The target was carbon monoxide dehydrogenase from Pseudomonadota.

Target sequence: MKLTDEVFIAAPREDVYAALNDVEVLKDCIPGCEELVRHSDTELEAKVLLKVGPVKARFSGTVTLIPEEPPRRFTLAGSGSGGTAGFAKGGADVVLQEQDGGTCLTYEAHADIGGKLAQLGSRLVQGTAKKLSARFFKAFAVRVTTCETALVPGQATSANGG

Starting minibinder: NNHSGVPSSIRKAIIFILFHVFFIIIIFAGGAEVEYENGEELTEDEKYVKAIAVVSVNFYKALTGEEESEEETEEFAEELYNDLMKELKKAQ

Here is the predicted structure of the unmutated complex.
Amino acid sequence: MKLTDEVFIAAPREDVYAALNDVEVLKDCIPGCEELVRHSDTELEAKVLLKVGPVKARFSGTVTLIPEEPPRRFTLAGSGSGGTAGFAKGGADVVLQEQDGGTCLTYEAHADIGGKLAQLGSRLVQGTAKKLSARFFKAFAVRVTTCETALVPGQATSANGG
Amino acid sequence: NNHSGVPSSIRKAIIFILFHVFFIIIIFAGGAEVEYENGEELTEDEKYVKAIAVVSVNFYKALTGEEESEEETEEFAEELYNDLMKELKKAQ
């Protein structure tokens, strides 16, 4: 199963790469992160607790940043253990390309799981992505209606990096 | 806190990538343990989809910076949960 996307980041490639290697930045970026522990130069373990109303979701996982061709290309690898559940492995291959005034980040996410559960998971991933995208797009449309300058003209003309 | 010296655009990109990585781990490993405070019994499928909804909503709020009431957040999660349960039933 593969997911691909690209994101334009208004920051120099070196800054993007450095942030991806900064434990404190990563910890701040993980909602509900209770612990982020370094096991080696490239391996981190995260323990996360997330809540919505009366529901709590707890998981732990390992994240590895594998430098393929720094600062241009690297792999983020992840594995998880839910205590009683099982073990899974996945990752993202990331390419950072310098682009006028910033960085174009392209990634390809993948998972090493087969069978019926992998097929169901793929549908749930796509359904979730669709729902989140729809909500984001609706919120963006409201902002454009109430604030005509929400689309920065200079950046809009450079948006071909998307 | 967004003011820790890292530009917002970089932080959003990191959250975006980490969301996809953790999302894959949760879905395929069943690595999230879900607790419901009132002791309600849920099927394994319900726990699975509930975990997806909880994680997705929290990462969405972190990515967009949207400030919503607890009630609005619960409504969003419930809506997502229901949509995903429909997808699950279609696959069966």

All structures and binding changes described here came from a model's prediction of each variant's interface, not from measurement.

The first candidate, I27H/L84T, came out level in the prediction with the starting design, which remained the reference. Binder His27 rested against target Val125, which isoleucine had only grazed, while the shorter Thr84 gave up most of leucine's contact with target Leu124 and Gly127. The gain and loss may have offset each other.

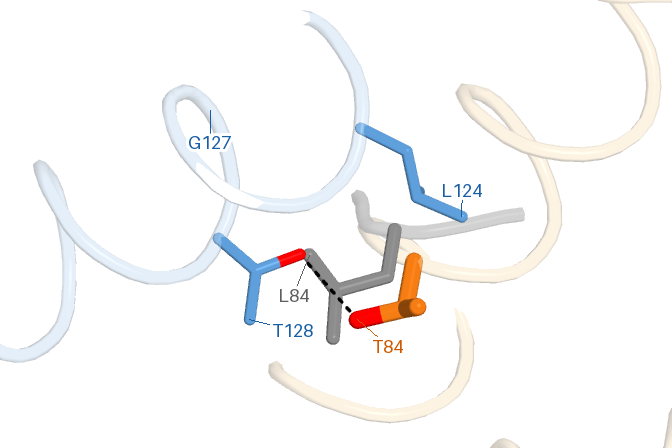
Binder mutation L84T beside target Leu124, Gly127 and Thr128, with the old side chain gray, the new one orange and target residues blue. Here and below, any dashes link polar atoms that lie close in one sampled model; the description keeps to bonds found in a majority of the models.

With N58S/L84G, predicted binding was about the same. Ser58, in the binder's second helix, kept target Leu50 and added Pro31, whereas Gly84, in the third, only brushed target Leu124. Both replacements of binder Leu84 were thus tolerated in combination, suggesting that its bulk was dispensable.

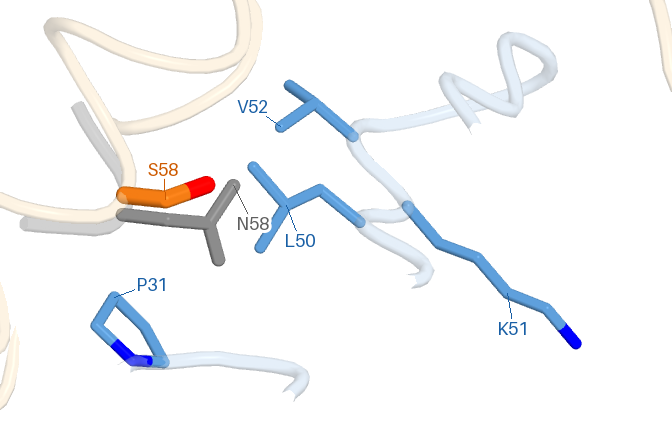
Binder mutation N58S near target Pro31, Leu50, Lys51 and Val52.

I25Q was predicted to be tolerated, without advantage, and was not kept. Ile25, in the binder's first helix, had lain against target Gly78 and Ser79. Glutamine retained the Gly78 contact and hydrogen-bonded to the target's Thr62 backbone, apparently an even trade of nonpolar contact for a polar bond.

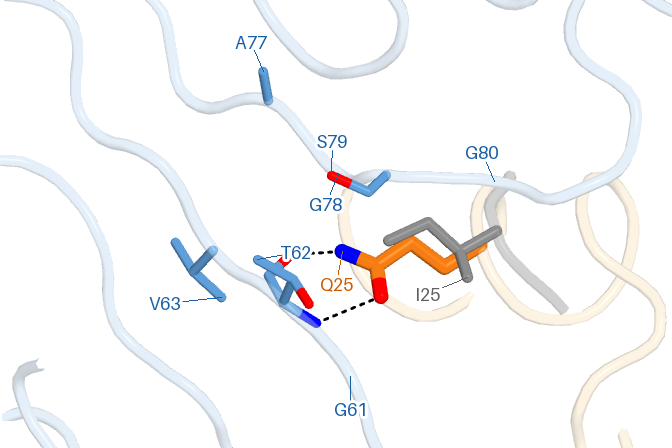
Binder mutation I25Q with target Thr62, Gly78, Ser79 and their neighbors.

The calculation neither favored nor disfavored A32Y/L80Y. Tyr32, in a binder loop, leaned on target Phe59, which alanine had hardly reached. Binder Tyr80 met target Leu132 and Arg135 instead of Thr128 and Lys131, while binder Phe19 lost target Leu132. The larger rings seemed mainly to redistribute contacts.

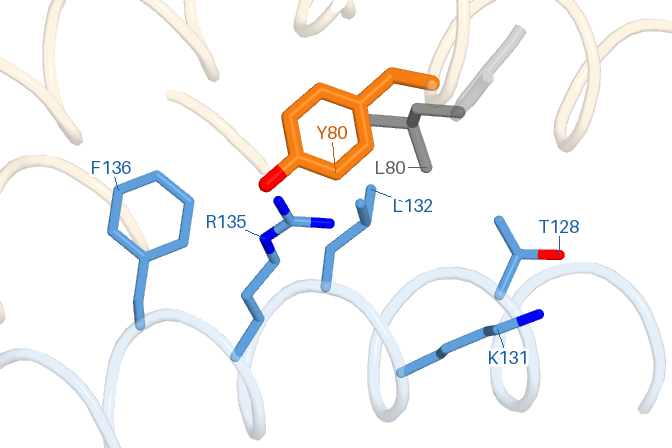
Binder mutation L80Y alongside target Thr128, Lys131, Leu132 and Arg135.

A13I/I15V/F22M, all in the first helix, left the modelled interaction essentially unchanged. Binder Ile13 reached target Val7 as well as Ile9, and Val15 preserved the contact with target Cys29. Met22 stayed on target Phe59 but lost the ring's contacts with Ile30 and Val63, a loss that Ile13 may have masked.

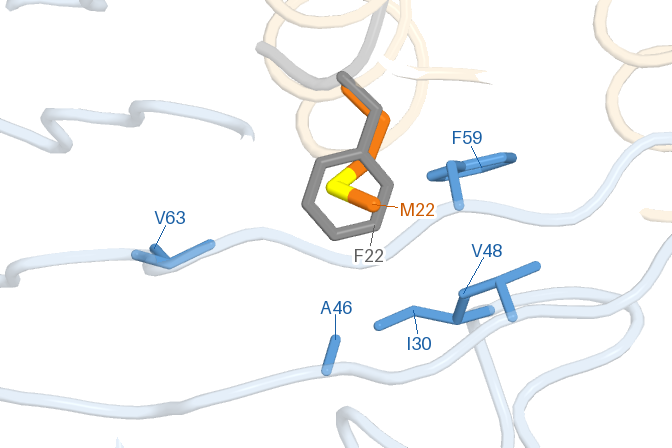
Binder mutation F22M among target Ile30, Phe59 and Val63.

Y36D/V54A came out even with the reference in the prediction. On the binder's strand, Asp36 kept target Pro54 but lost Val55. In the second helix, Ala54 merely skimmed target Leu50, Val52 and Ala57, where valine had fitted closely. The contacts did not explain why these losses cost so little.

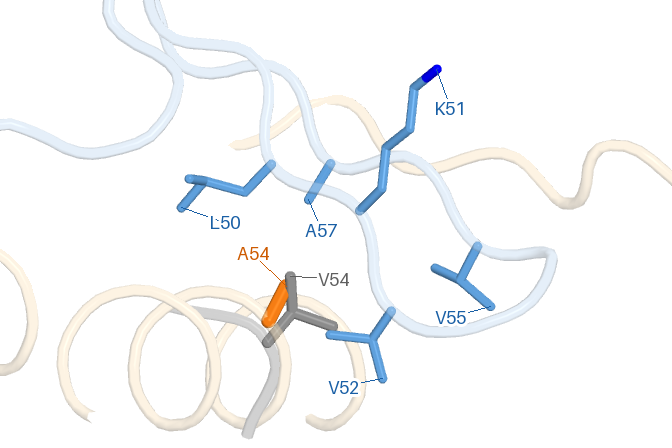
Binder mutation V54A facing target Leu50, Lys51, Val52, Val55 and Ala57.

I27V/F28Y was favored by the calculation and became the reference. Near the end of the binder's first helix, Val27 settled against target Gly121 and Val125. Tyr28 kept phenylalanine's contacts with target Met1, Ala111, Ile113 and Gly121, added Ala118, and hydrogen-bonded to the Ser122 backbone. Tyrosine plausibly suited a nonpolar site with a backbone partner at its edge, although neither mutation was tested alone.

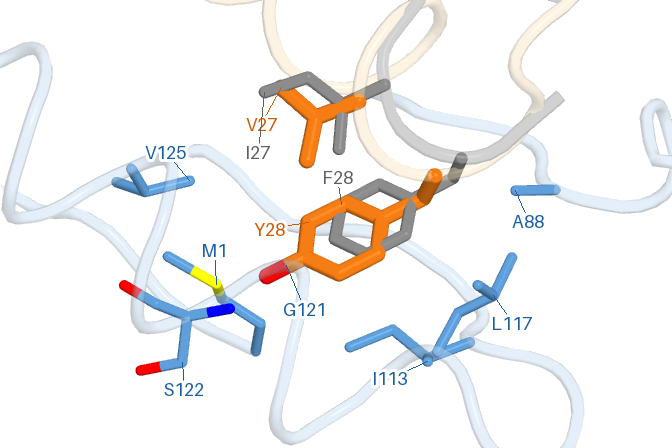
Binder mutations I27V/F28Y with target Met1, Ile113, Gly121, Ser122 and Val125.

A29F made no appreciable difference to predicted binding and was set aside. Binder Ala29 had touched target Ala88, and the ring extended to Lys89, Ala111 and Ile113. Meanwhile binder Ile24 lost target Ala111 and binder Ile25 lost target Ser79, so the added contact may have come at its neighbors' expense.

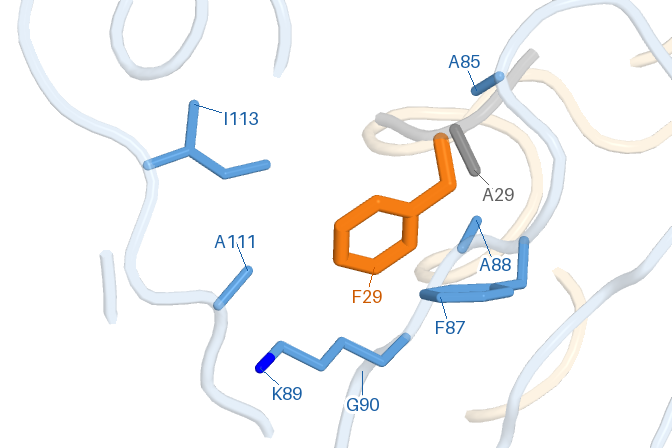
Binder mutation A29F beside target Ala88, Lys89, Ala111 and Ile113.

K50A was predicted to be neutral. Shortening this second-helix side chain removed most of its contact with target Val55, and the salt bridge from binder Glu66 to target Arg135 also disappeared. Neither interaction appeared essential.

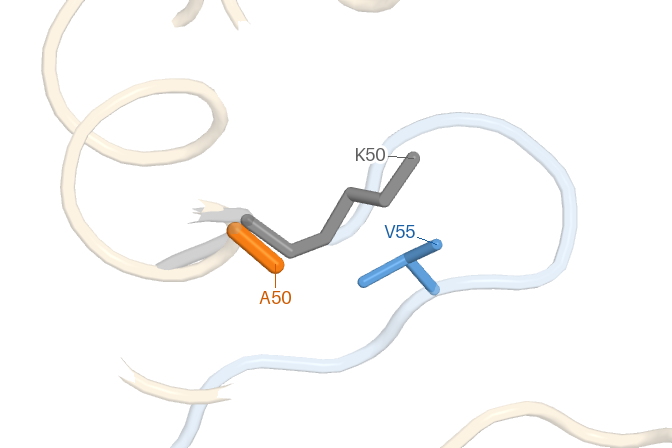
Binder mutation K50A next to target Val55.

With F19A/E70M the modelled interaction got weaker, and the pair was dropped. Binder Phe19 had rested on target Leu132, whereas Ala19 touched Phe136 instead. Hydrogen bonds from binder Tyr28 and Tyr60 to the target backbone were also lost. Binder position 70 had no lasting target contact before or after, making removal of the ring the likelier cause, though it was not isolated.

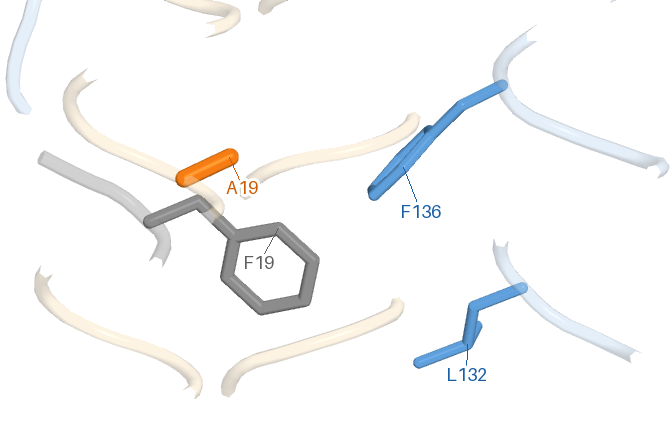
Binder mutation F19A with target Leu132 and Phe136.

V6W/F59M/K90Q came out behind in the prediction. Trp6, in the binder's opening loop, added target Ala19 to its Val25 contact, and Gln90 remained as marginal to target Arg123 as lysine had been. Binder Met59 lost the contact that phenylalanine had made with target Pro31. Aromatic rings pair well with proline, so that loss may have mattered, but the other mutations could have contributed.

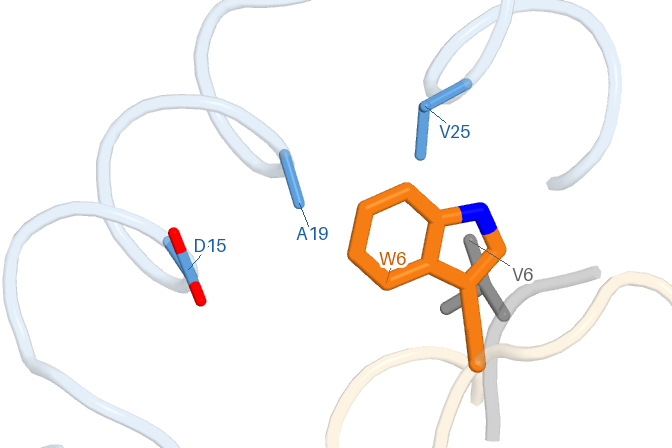
Binder mutation V6W near target Asp15, Ala19 and Val25.

Y28F/T73V was predicted to be damaging, so the reference stood. Binder Phe28 could not hydrogen-bond to target Ser122 and lay against Val125 and Thr128, away from tyrosine's site. In the third helix, Val73 lost threonine's contact with target Val52. Phenylalanine had occupied the original site in the starting design, so the missing hydroxyl alone did not account for the shift.

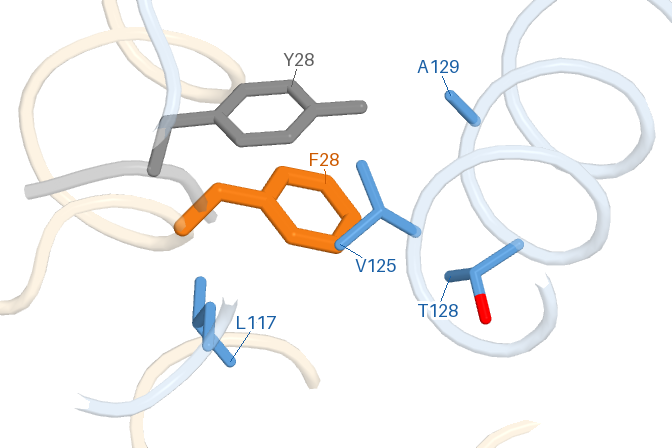
Binder mutation Y28F near target Leu117, Val125, Thr128 and Ala129, with the old binder laid onto the new pose.

For F23L/I25Q/A29F, predicted binding was stronger, and all three mutations entered the reference. Binder Leu23 preserved the contacts with target Val125 and Thr128. Gln25 hydrogen-bonded to the target's Thr62 backbone and lay along Gly61, Gly78 and Ser79, while binder Phe29 met target Ser79, Gly80 and Lys89. I25Q and A29F had each been neutral alone, so the gain could have come from F23L or from the combination.

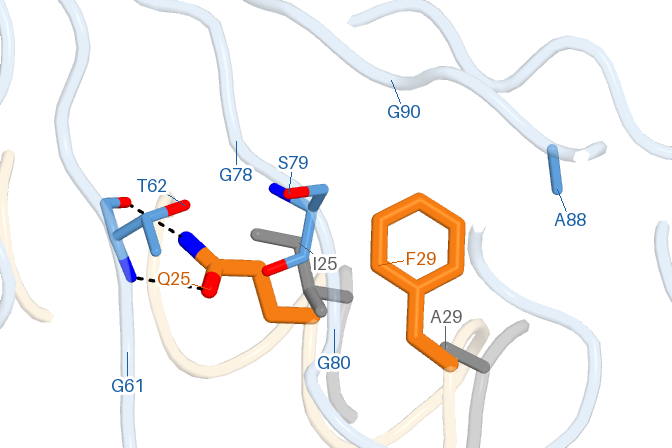
Binder mutations I25Q/A29F with target Gly61, Thr62, Gly78, Ser79, Gly80 and Ala88.

The calculation showed no preference between I10V/K12Q/N58M and the reference. The smaller binder Val10 kept target Val16 but lost Ala11 and Asp15, and position 12 had no persistent partner either way. Binder Met58 exchanged a hydrogen bond to the target's Lys51 backbone for nonpolar contact with Pro31 and Val52, perhaps a balanced trade.

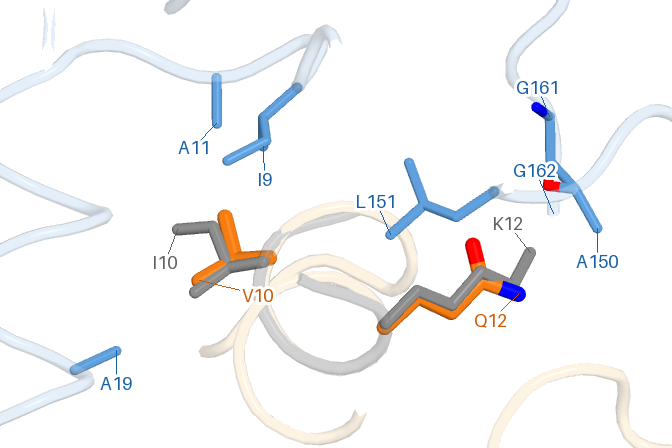
Binder mutations I10V/K12Q with target residues including Ile9, Ala11 and Ala19.

After V6I, the modelled interaction was about as strong as before, and the reference kept valine. Both side chains sat against target Val25, as might be expected of a conservative exchange in a binder loop.

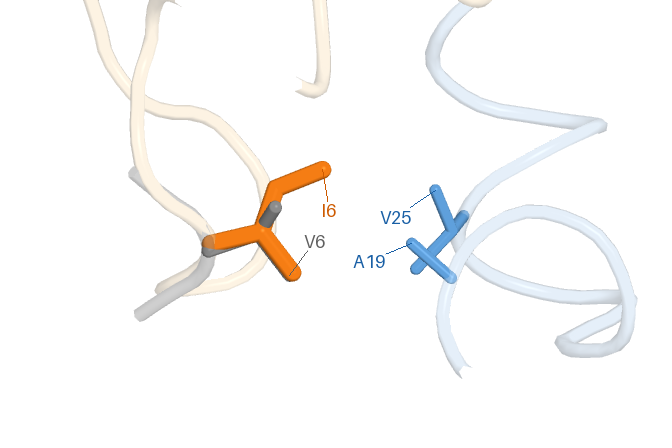
Binder mutation V6I beside target Ala19 and Val25.

F16K was predicted to be advantageous and was carried forward. Phe16, in the binder's first helix, had lain against Asp5 and Val7 on a target strand. Lysine formed a salt bridge with that aspartate, probably suiting the carboxylate better than a nonpolar ring had. Nearby contacts also shifted, with binder Ile17 reaching target Tyr107, but the gain belonged to this single mutation.

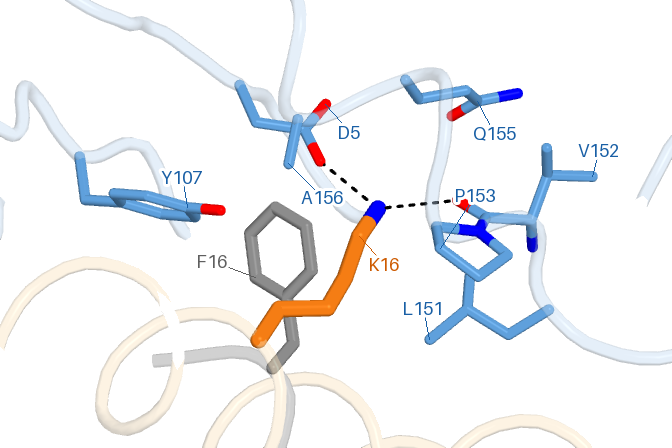
Binder mutation F16K with target residues including Asp5 and Tyr107.

That candidate, carrying F16K/F23L/I25Q/I27V/F28Y/A29F, was the best overall and came out far ahead of the start in the prediction, with a confidently modelled interface.

Final minibinder: NNHSGVPSSIRKAIIKILFHVFLIQIVYFGGAEVEYENGEELTEDEKYVKAIAVVSVNFYKALTGEEESEEETEEFAEELYNDLMKELKKAQ

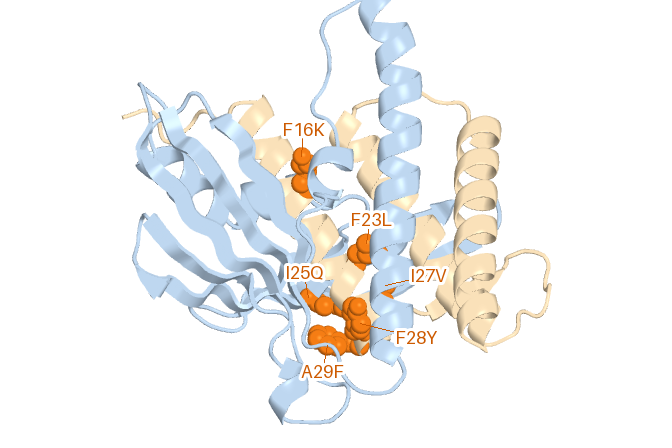
The whole final complex, with the target pale blue, the binder pale orange and side chains that differ from the start as orange spheres.

Overall, the predictions favored a largely hydrophobic first helix with polar groups placed where the target offered partners. Binder position 16 favored a positive charge facing target Asp5. Within combinations, the favored residues were tyrosine at 28 and glutamine at 25, bonding to the target backbone at Ser122 and Thr62, leucine at 23 and valine at 27 against target Val125, and phenylalanine at 29 by target Ser79 and Gly80. The modelled interface also rested on features that were never directly tested: binder His20 bonded to target Tyr107, the binder's strand paired with target Lys56 and Arg58, and acidic binder residues faced target Arg123, Lys131 and Arg135.

Smaller side chains were tolerated at binder positions 50, 54 and 84, while extra bulk at 29 alone, or at 32 and 80 together, brought no predicted gain. Each disfavored candidate had replaced binder Phe19, Phe59 or Tyr28 alongside other mutations, so the predictions tentatively argued against losing the rings beside target Leu132 and Pro31 or the hydroxyl beside target Ser122.